Biochemist: The target is a DUF6879 domain-containing protein from Actinomycetes: MHELLRGADFEWLPLDSYREDFERHFWHTGSPGFWKLERGQYFQEPENDSWQAFARGDWAKSLELIEAQLPTMRDYYGRIADSGFAAKRVRVVEEPVTDYLQWELHVLRARDANGGLVRVIGAEMVGEWETSGPLPEIYTLGTELMYEAIYDETGILDSARKFTAREVIERCRRFIVDLYTKGEPLQSYFDRRVVTLPAPGRVPEA

The starting nanobody is: DVQLQESGGGLVQAGGSLRLSCAASGSSLSNAITGWWRQAPGKEREFVARIDFDRKTTLADSVKGRFTISIDSAENTLALQMNRLKPEDTAVYYCFAVGFFNYWGQGTQVTVSS

The predicted pose of the binder on its target:
């Protein structure tokens, strides 16, 4: 267990319970908002049709499907704002950008433009916190709830650890907020590092 | 468990009507953007209809005036009323819900005979 989470009590949730628990609590997040730290450089997203197109090598279709999602993104993040909180994400990026990350950065740029705010941190900037392993996949909902997302070895979401102790939640939230403050706006990173990339290759199935 | 389950598909003659239903469990449809996609054999999945948080609906141009989407919050069900059906409407219809997680139903077959 990563140092940020050391000594903290948690409840392990299998995927179905995690999804139900999340859906029960998300819209009540409130202040100080929803804060996500995303460290992994590869995931599989089989529930996402744009990801499916990317995975089979149809890059043009993948981008078209992202464009088709813009009205939905606007409505979703609009509802978050109307509910009295913001959703913010720190995306840790290793270079060279993986094929998965190239795809995800297109998605995140679309979300960022529609209210799902993202900043990028280079992996070199977090090295001091990774001496015992990579940063965890965590996100905090206000002050009362935090999840750590657990992925299997193939990059598919498997389960979560649920944290309700305020001390660990506040520690992790402050860590994410600090990284976000230092982060590069997603559009800036995208223009500098992503627009020049060639179309990604086909993703091998695990 | 969060699940979406479609029903109401079947065989109908051109010009007829069908009403599809999608029952949700494990979450409230009023907390998601929900709708319908369809996929005909050998074709790509295509958008049919969506309903947002304000009950505002969006329909694909190919179904405007013929299809109506609605939510019954008390029963936690999504419905698609399909009128004046055409052979081109033949497809598997999938219910979806989009938020932090995306959920898809298993699909229900609609076959429109000429």

Structural biologist: All structures and changes in binding here are computed predictions, unconfirmed by experiment.

Biochemist: Numbering each chain sequentially, what does Gly26Pro do in the binder's CDR1?

Structural biologist: Gly26 only grazes target Glu20 and Glu23. With proline, predicted affinity decreases sharply. Pro26 rests against Glu20, but binder Val2 loses that contact, while binder Ser27 loses its packing and Tyr103 its hydrogen bond with target Glu23. Proline's rigid backbone may displace its neighbours.

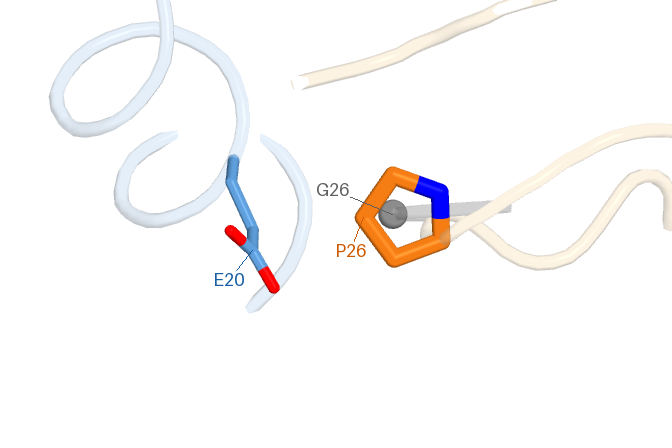
Gly26Pro is shown with the old residue in gray, the new one in orange and target Glu20 in blue. The close-ups each come from a single predicted structure, whose polar contacts are dashed; a bond that most other predictions lack is treated as absent in the text.

Biochemist: What about Phe53Tyr in CDR2 with Phe101Leu in CDR3?

Structural biologist: Phe53 lies against target Trp27, Asp75, Tyr76 and Arg79, and Phe101 against target Tyr18, Arg19 and Phe22. This variant is much less likely to bind, by the model. No reliable pose emerges, and either replacement could be disturbing the aromatic packing.

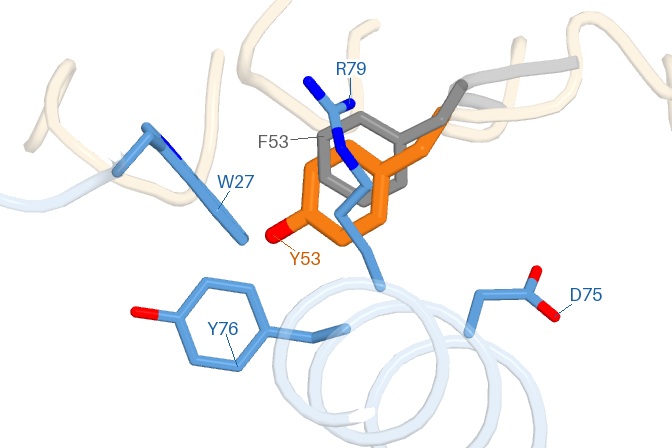
Phe53Tyr is overlaid on the earlier pose beside target Trp27, Asp75, Tyr76 and Arg79.

Biochemist: And Phe101Ile alone?

Structural biologist: That replaces the ring lying against target Tyr18, Arg19 and Phe22. The modelled interaction gets far weaker, and the binder's placement becomes uncertain. Isoleucine is still hydrophobic, so this patch probably needs the size or flatness of a ring.

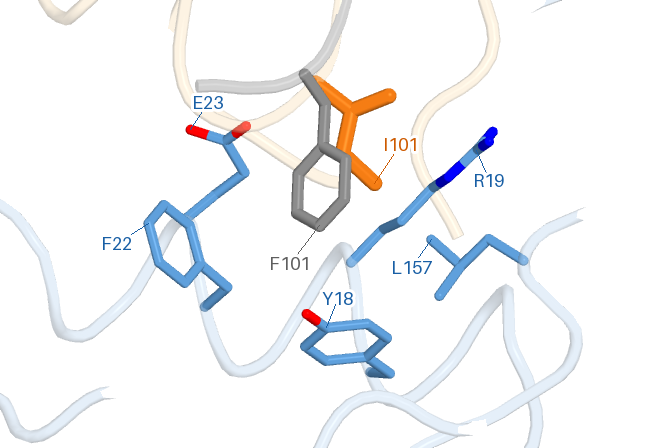
Phe101Ile is overlaid on the earlier pose near target Tyr18, Arg19 and Phe22.

Biochemist: How do Arg50Lys and Phe53Glu fare together in CDR2?

Structural biologist: Arg50 brushes target Pro71 and Thr72, while Phe53 sits among target Trp27, Asp75, Tyr76 and Arg79. Predicted affinity decreases greatly, with no dependable pose. Glutamate would remove a ring and bring negative charge near Asp75, a plausible cause, though the two replacements are not separated.

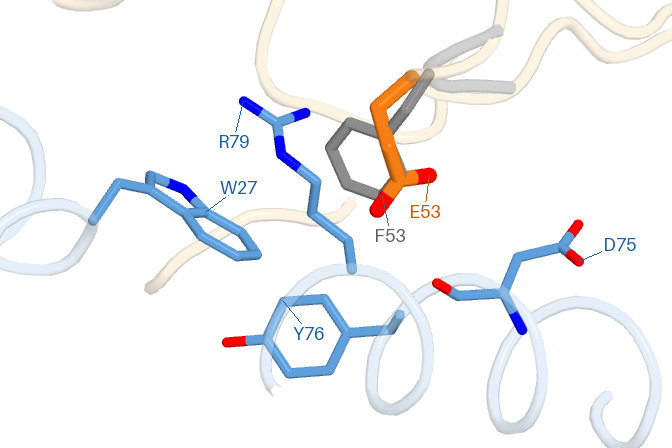
Phe53Glu is superimposed on the earlier pose with target Trp27, Asp75, Tyr76 and Arg79.

Biochemist: What happens with Arg50Ile and Phe101Asn?

Structural biologist: Arg50 has only its faint contact with target Pro71 and Thr72, whereas Phe101 is seated on target Tyr18, Arg19 and Phe22. By the model, binding becomes far less likely. There is no trustworthy structure to inspect, but a small polar amide seems a poor match for that aromatic patch.

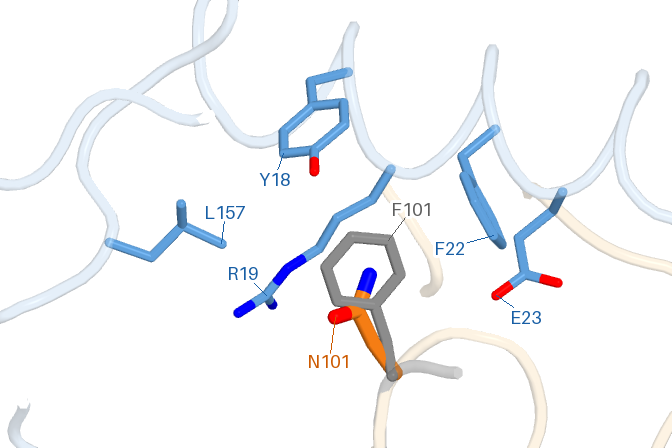
Phe101Asn is placed on the earlier pose near target Tyr18, Arg19 and Phe22.

Biochemist: What does Asp54Ala do in CDR2?

Structural biologist: Asp54 has no consistent contact with the target. Predicted affinity is essentially unchanged, so the starting sequence remains the best design so far. Alanine makes no lasting contact either, which probably explains the tolerance, although binder Asp52 now packs against target Asp75.

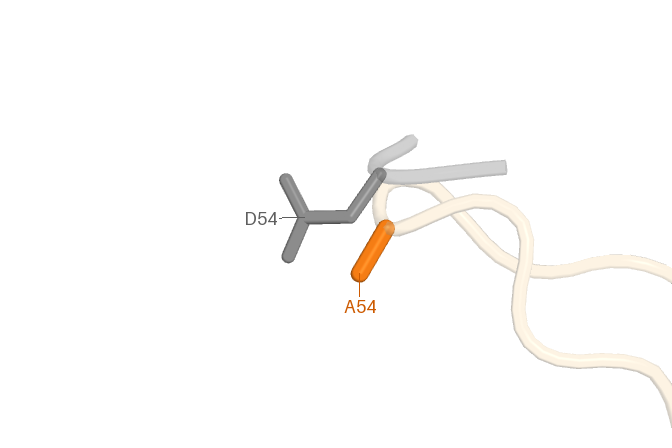
Asp54Ala is shown with no target residue near enough to draw.

Biochemist: And Tyr103Asn in CDR3?

Structural biologist: Tyr103 lies against target Arg19 and Glu23 and hydrogen-bonds to the latter. The modelled interaction gets much weaker, leaving no convincing pose. Asparagine can form hydrogen bonds too, but it is probably too short to supply the same reach and packing.

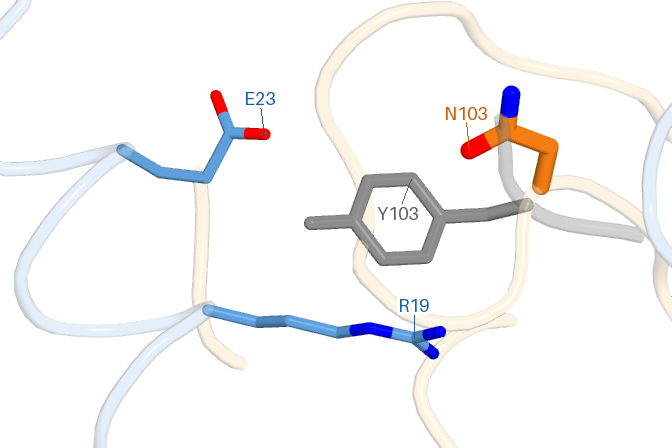
Tyr103Asn is overlaid on the earlier pose beside target Arg19 and Glu23.

Biochemist: Suppose Phe53Tyr comes with Phe100Met in CDR3.

Structural biologist: Phe53 occupies the patch around target Trp27. Phe100 nestles against target Phe22, Phe34 and Tyr139, with a backbone hydrogen bond to target Tyr76. The model makes this variant far less likely to bind and cannot place it reliably. Two aromatic contacts change at once, so either could be responsible.

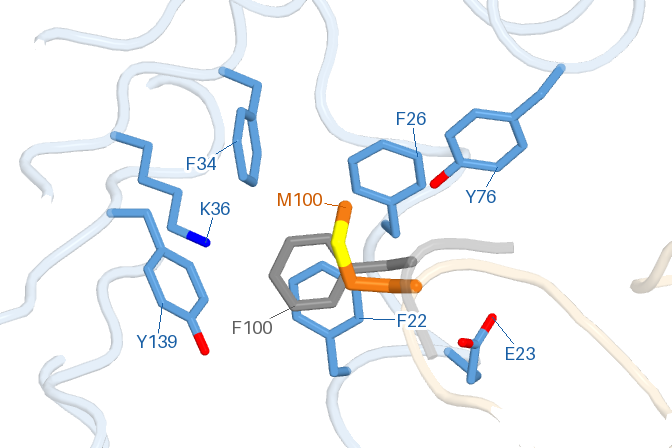
Phe100Met is shown among target residues including Phe22, Phe34, Tyr76 and Tyr139.

Biochemist: What about Phe53Asn with Phe100Tyr?

Structural biologist: The same two rings are involved, one by target Trp27 and Tyr76, the other by target Phe22, Phe34 and Tyr139. Predicted affinity decreases steeply, and the pose is uncertain. Losing the ring at binder position 53 may be costly, but this pair cannot establish that.

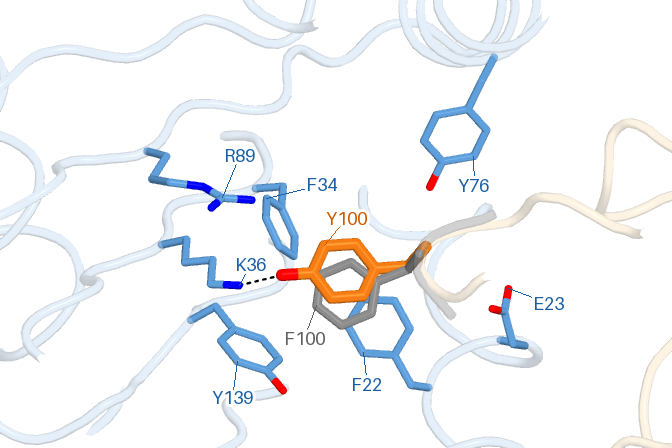
Phe100Tyr is shown near target Phe22, Phe34, Lys36, Arg89 and Tyr139.

Biochemist: And Phe100Tyr by itself?

Structural biologist: It adds just a hydroxyl to the ring touching target Phe22, Phe34 and Tyr139. The modelled interaction gets far weaker, with no reliable pose to show why. Accommodating a polar group among those rings may cost more than this particular design can afford.

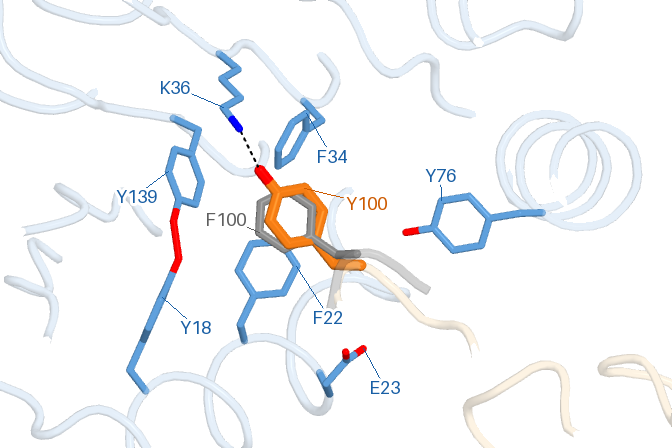
Phe100Tyr is shown near target Tyr18, Phe22, Phe34, Lys36 and Tyr139.

Biochemist: How about Arg50Ala with Phe101Tyr?

Structural biologist: Arg50 skims target Pro71 and Thr72, and Phe101 rests on target Tyr18, Arg19 and Phe22. Binding is much less likely, by the model. The nanobody adopts a different pose, with Tyr101 against target Gly115 and Ala50 just reaching target Thr181. That suggests the pair undermines the original fit.

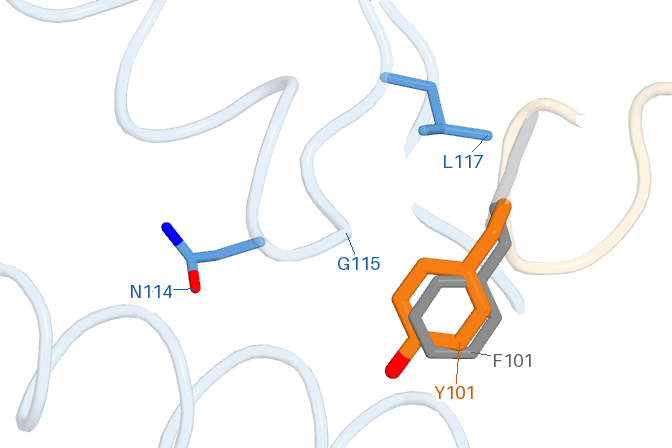
Phe101Tyr is shown by target Asn114, Gly115 and Leu117, with the old binder laid onto the new pose.

Biochemist: What does Ser30Thr do in CDR1?

Structural biologist: Ser30 makes glancing contact with target Arg79. The modelled interaction stays about as strong, and the replacement is not kept. Threonine touches Arg79 just as lightly, so its extra methyl group appears to add little.

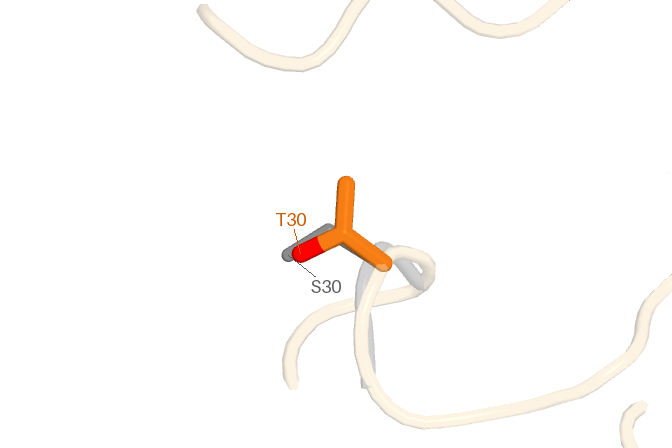
Ser30Thr is shown with no target residue within drawing distance.

Biochemist: And Asp52Asn in CDR2?

Structural biologist: Asp52 sits close to another negative charge, target Asp75. Predicted affinity increases, making this the best design so far. Asn52 only brushes Asp75, so the likely benefit is relief of repulsion: the amide keeps nearly the same shape without the charge.

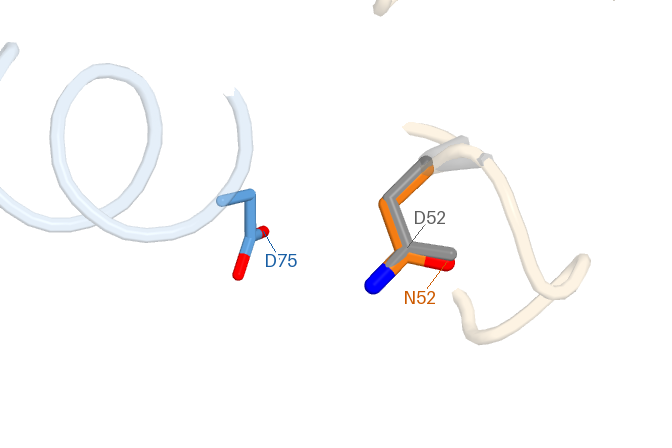
Asp52Asn is shown beside target Asp75.

Biochemist: With Asn52 carried forward, what does Ile33Met do in CDR1?

Structural biologist: Ile33 fits against target Thr72, Asp75 and Tyr76. A large decrease in predicted affinity follows. Methionine retains only Thr72, binder Val98 loses its contact with that residue, and binder Phe100 loses its backbone hydrogen bond to Tyr76. Binder Arg55 also approaches the like-charged target Arg79, although a repulsion between binder Glu44 and target Asp58 disappears. The compact, branched isoleucine may help seat the surrounding loops.

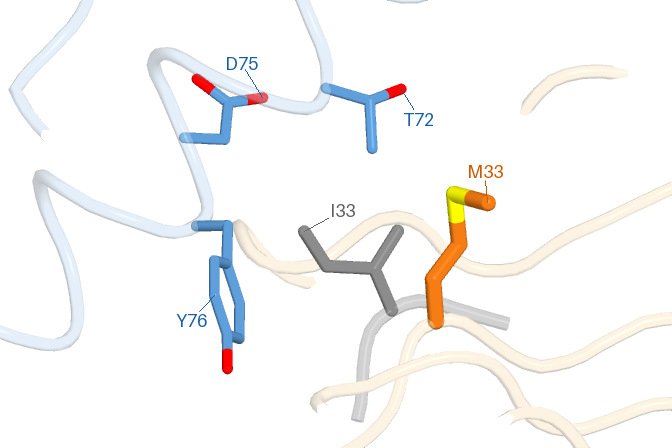
Ile33Met is shown with target Thr72, Asp75 and Tyr76.

Biochemist: What about Ser30Asp with Ala32Leu, both in CDR1?

Structural biologist: Ser30 just reaches target Arg79, and Ala32 has no stable target contact. The modelled interaction gets stronger, and both replacements join Asn52 in the best design so far. Asp30 makes a backbone hydrogen bond to Arg79, while Leu32 grazes target Glu23. Binder Phe100 and Phe101 gain backbone hydrogen bonds to Glu23, and binder Asn102 settles against target Glu47, though binder Ser27 loses its packing on Glu23. Aspartate may suit the nearby positive charge, and leucine may brace CDR3, but neither can be credited alone.

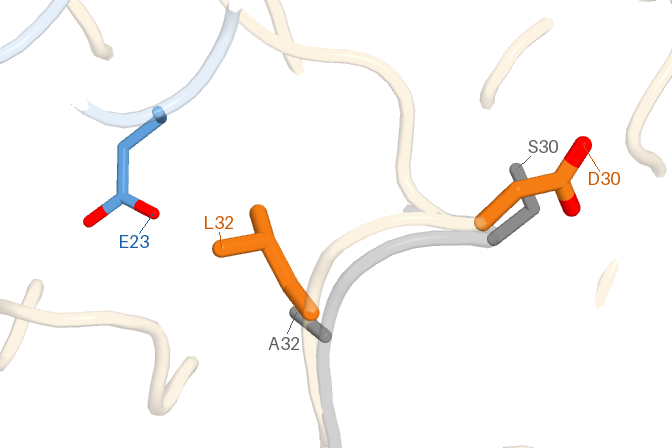
Ser30Asp and Ala32Leu are shown with target Glu23.

Biochemist: On that design, how do Ile33Val and Tyr103Asn fare?

Structural biologist: Ile33 contacts target Thr72, Asp75 and Tyr76, while Tyr103 covers target Arg19 and hydrogen-bonds to target Glu23. This variant is far less likely to bind, by the model, and has no dependable pose. Tyr103Asn was damaging alone earlier and may be sufficient here, leaving valine's effect unknown.

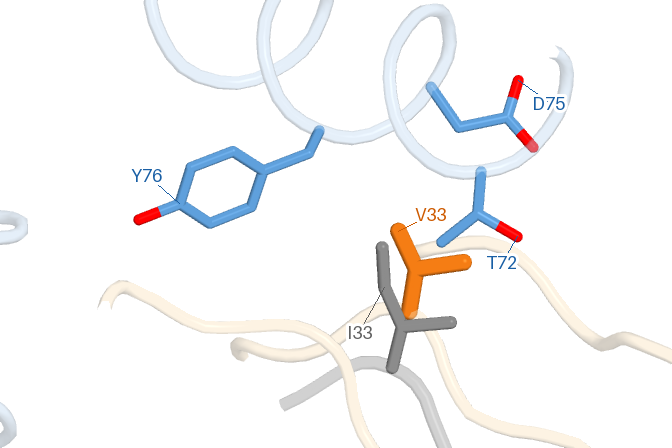
Ile33Val is shown with target Thr72, Asp75 and Tyr76.

Biochemist: And Leu32Trp in CDR1 with Asn102Gly in CDR3?

Structural biologist: Leu32 lightly touches target Glu23, and Asn102 leans on target Glu47. Predicted affinity decreases. Trp32 packs against Glu23 and hydrogen-bonds to it, but binder Phe100 and Phe101 lose their backbone bonds there. Gly102 scarcely reaches Glu47, and binder Trp104 loses its hydrogen bond to that residue's backbone. Tryptophan may compete for Glu23, or glycine may loosen CDR3.

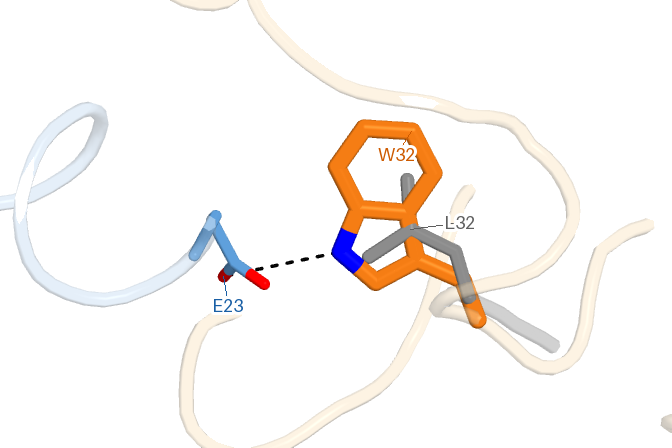
Leu32Trp is shown beside target Glu23.

Biochemist: What does Phe100Tyr do with Asp30, Leu32 and Asn52 in the binder?

Structural biologist: Here Phe100 touches target Phe22, Phe34 and Tyr139, with backbone hydrogen bonds to target Glu23 and Tyr76. Predicted affinity holds about level, so phenylalanine stays. Tyr100 keeps both bonds and the contacts with Phe22 and Phe34, trading Tyr139 for a hydrogen bond to target Lys36. The same replacement was very costly in the starting design, so perhaps a better-anchored CDR3 can accommodate the hydroxyl.

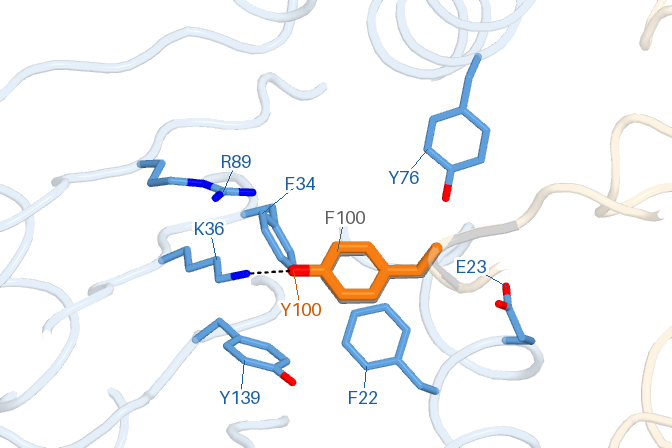
Phe100Tyr is shown with target Phe22, Glu23, Phe34, Lys36, Tyr76 and Tyr139.

Biochemist: Which design comes out best overall?

Structural biologist: The one carrying Ser30Asp, Ala32Leu and Asp52Asn. By the model, it is far more likely to bind than the starting nanobody, and its interface is confidently predicted. Its sequence is: DVQLQESGGGLVQAGGSLRLSCAASGSSLDNLITGWWRQAPGKEREFVARINFDRKTTLADSVKGRFTISIDSAENTLALQMNRLKPEDTAVYYCFAVGFFNYWGQGTQVTVSS

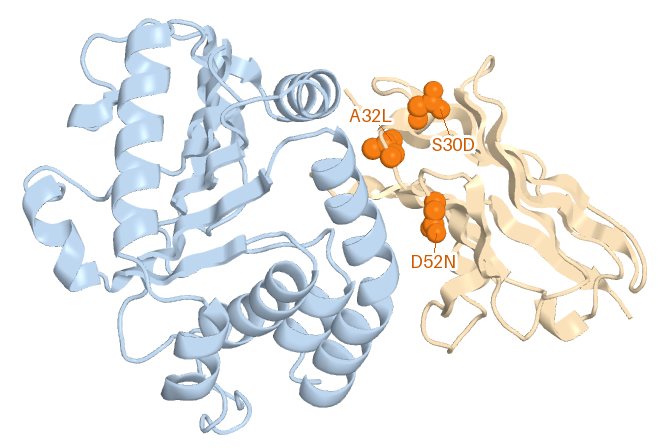
The final complex shows the target in pale blue and the binder in pale orange, with Ser30Asp, Ala32Leu and Asp52Asn as orange spheres.

Biochemist: So what does this target want from a binder?

Structural biologist: The predictions favor an aromatic CDR3: Phe100 against target Phe22, Phe34 and Tyr139; Phe101 against target Tyr18, Arg19, Phe22 and Leu157; and Tyr103 across target Arg19, hydrogen-bonding to target Glu23. They also favor branched Ile33 on target Thr72, Asp75 and Tyr76. Binder Phe53, by target Trp27 and Arg79, looks worth keeping, though it was only ever replaced alongside another residue.

Around that core, they favor neutral Asn52 beside target Asp75, and Asp30 paired with Leu32, which comes with backbone hydrogen bonds to target Arg79 and from CDR3 to target Glu23. The framework adds a salt bridge from Glu44 to target Lys61 and a hydrogen bond from Trp104 to the backbone of target Glu47.

The predictions argue against negative charge near target Asp75 and, in the binder, against proline at 26, methionine at 33, non-aromatic replacements at 101 or 103, and Trp32 combined with Gly102. Tyrosine at 100 is tolerated only in the improved design, and even there it brings no predicted gain.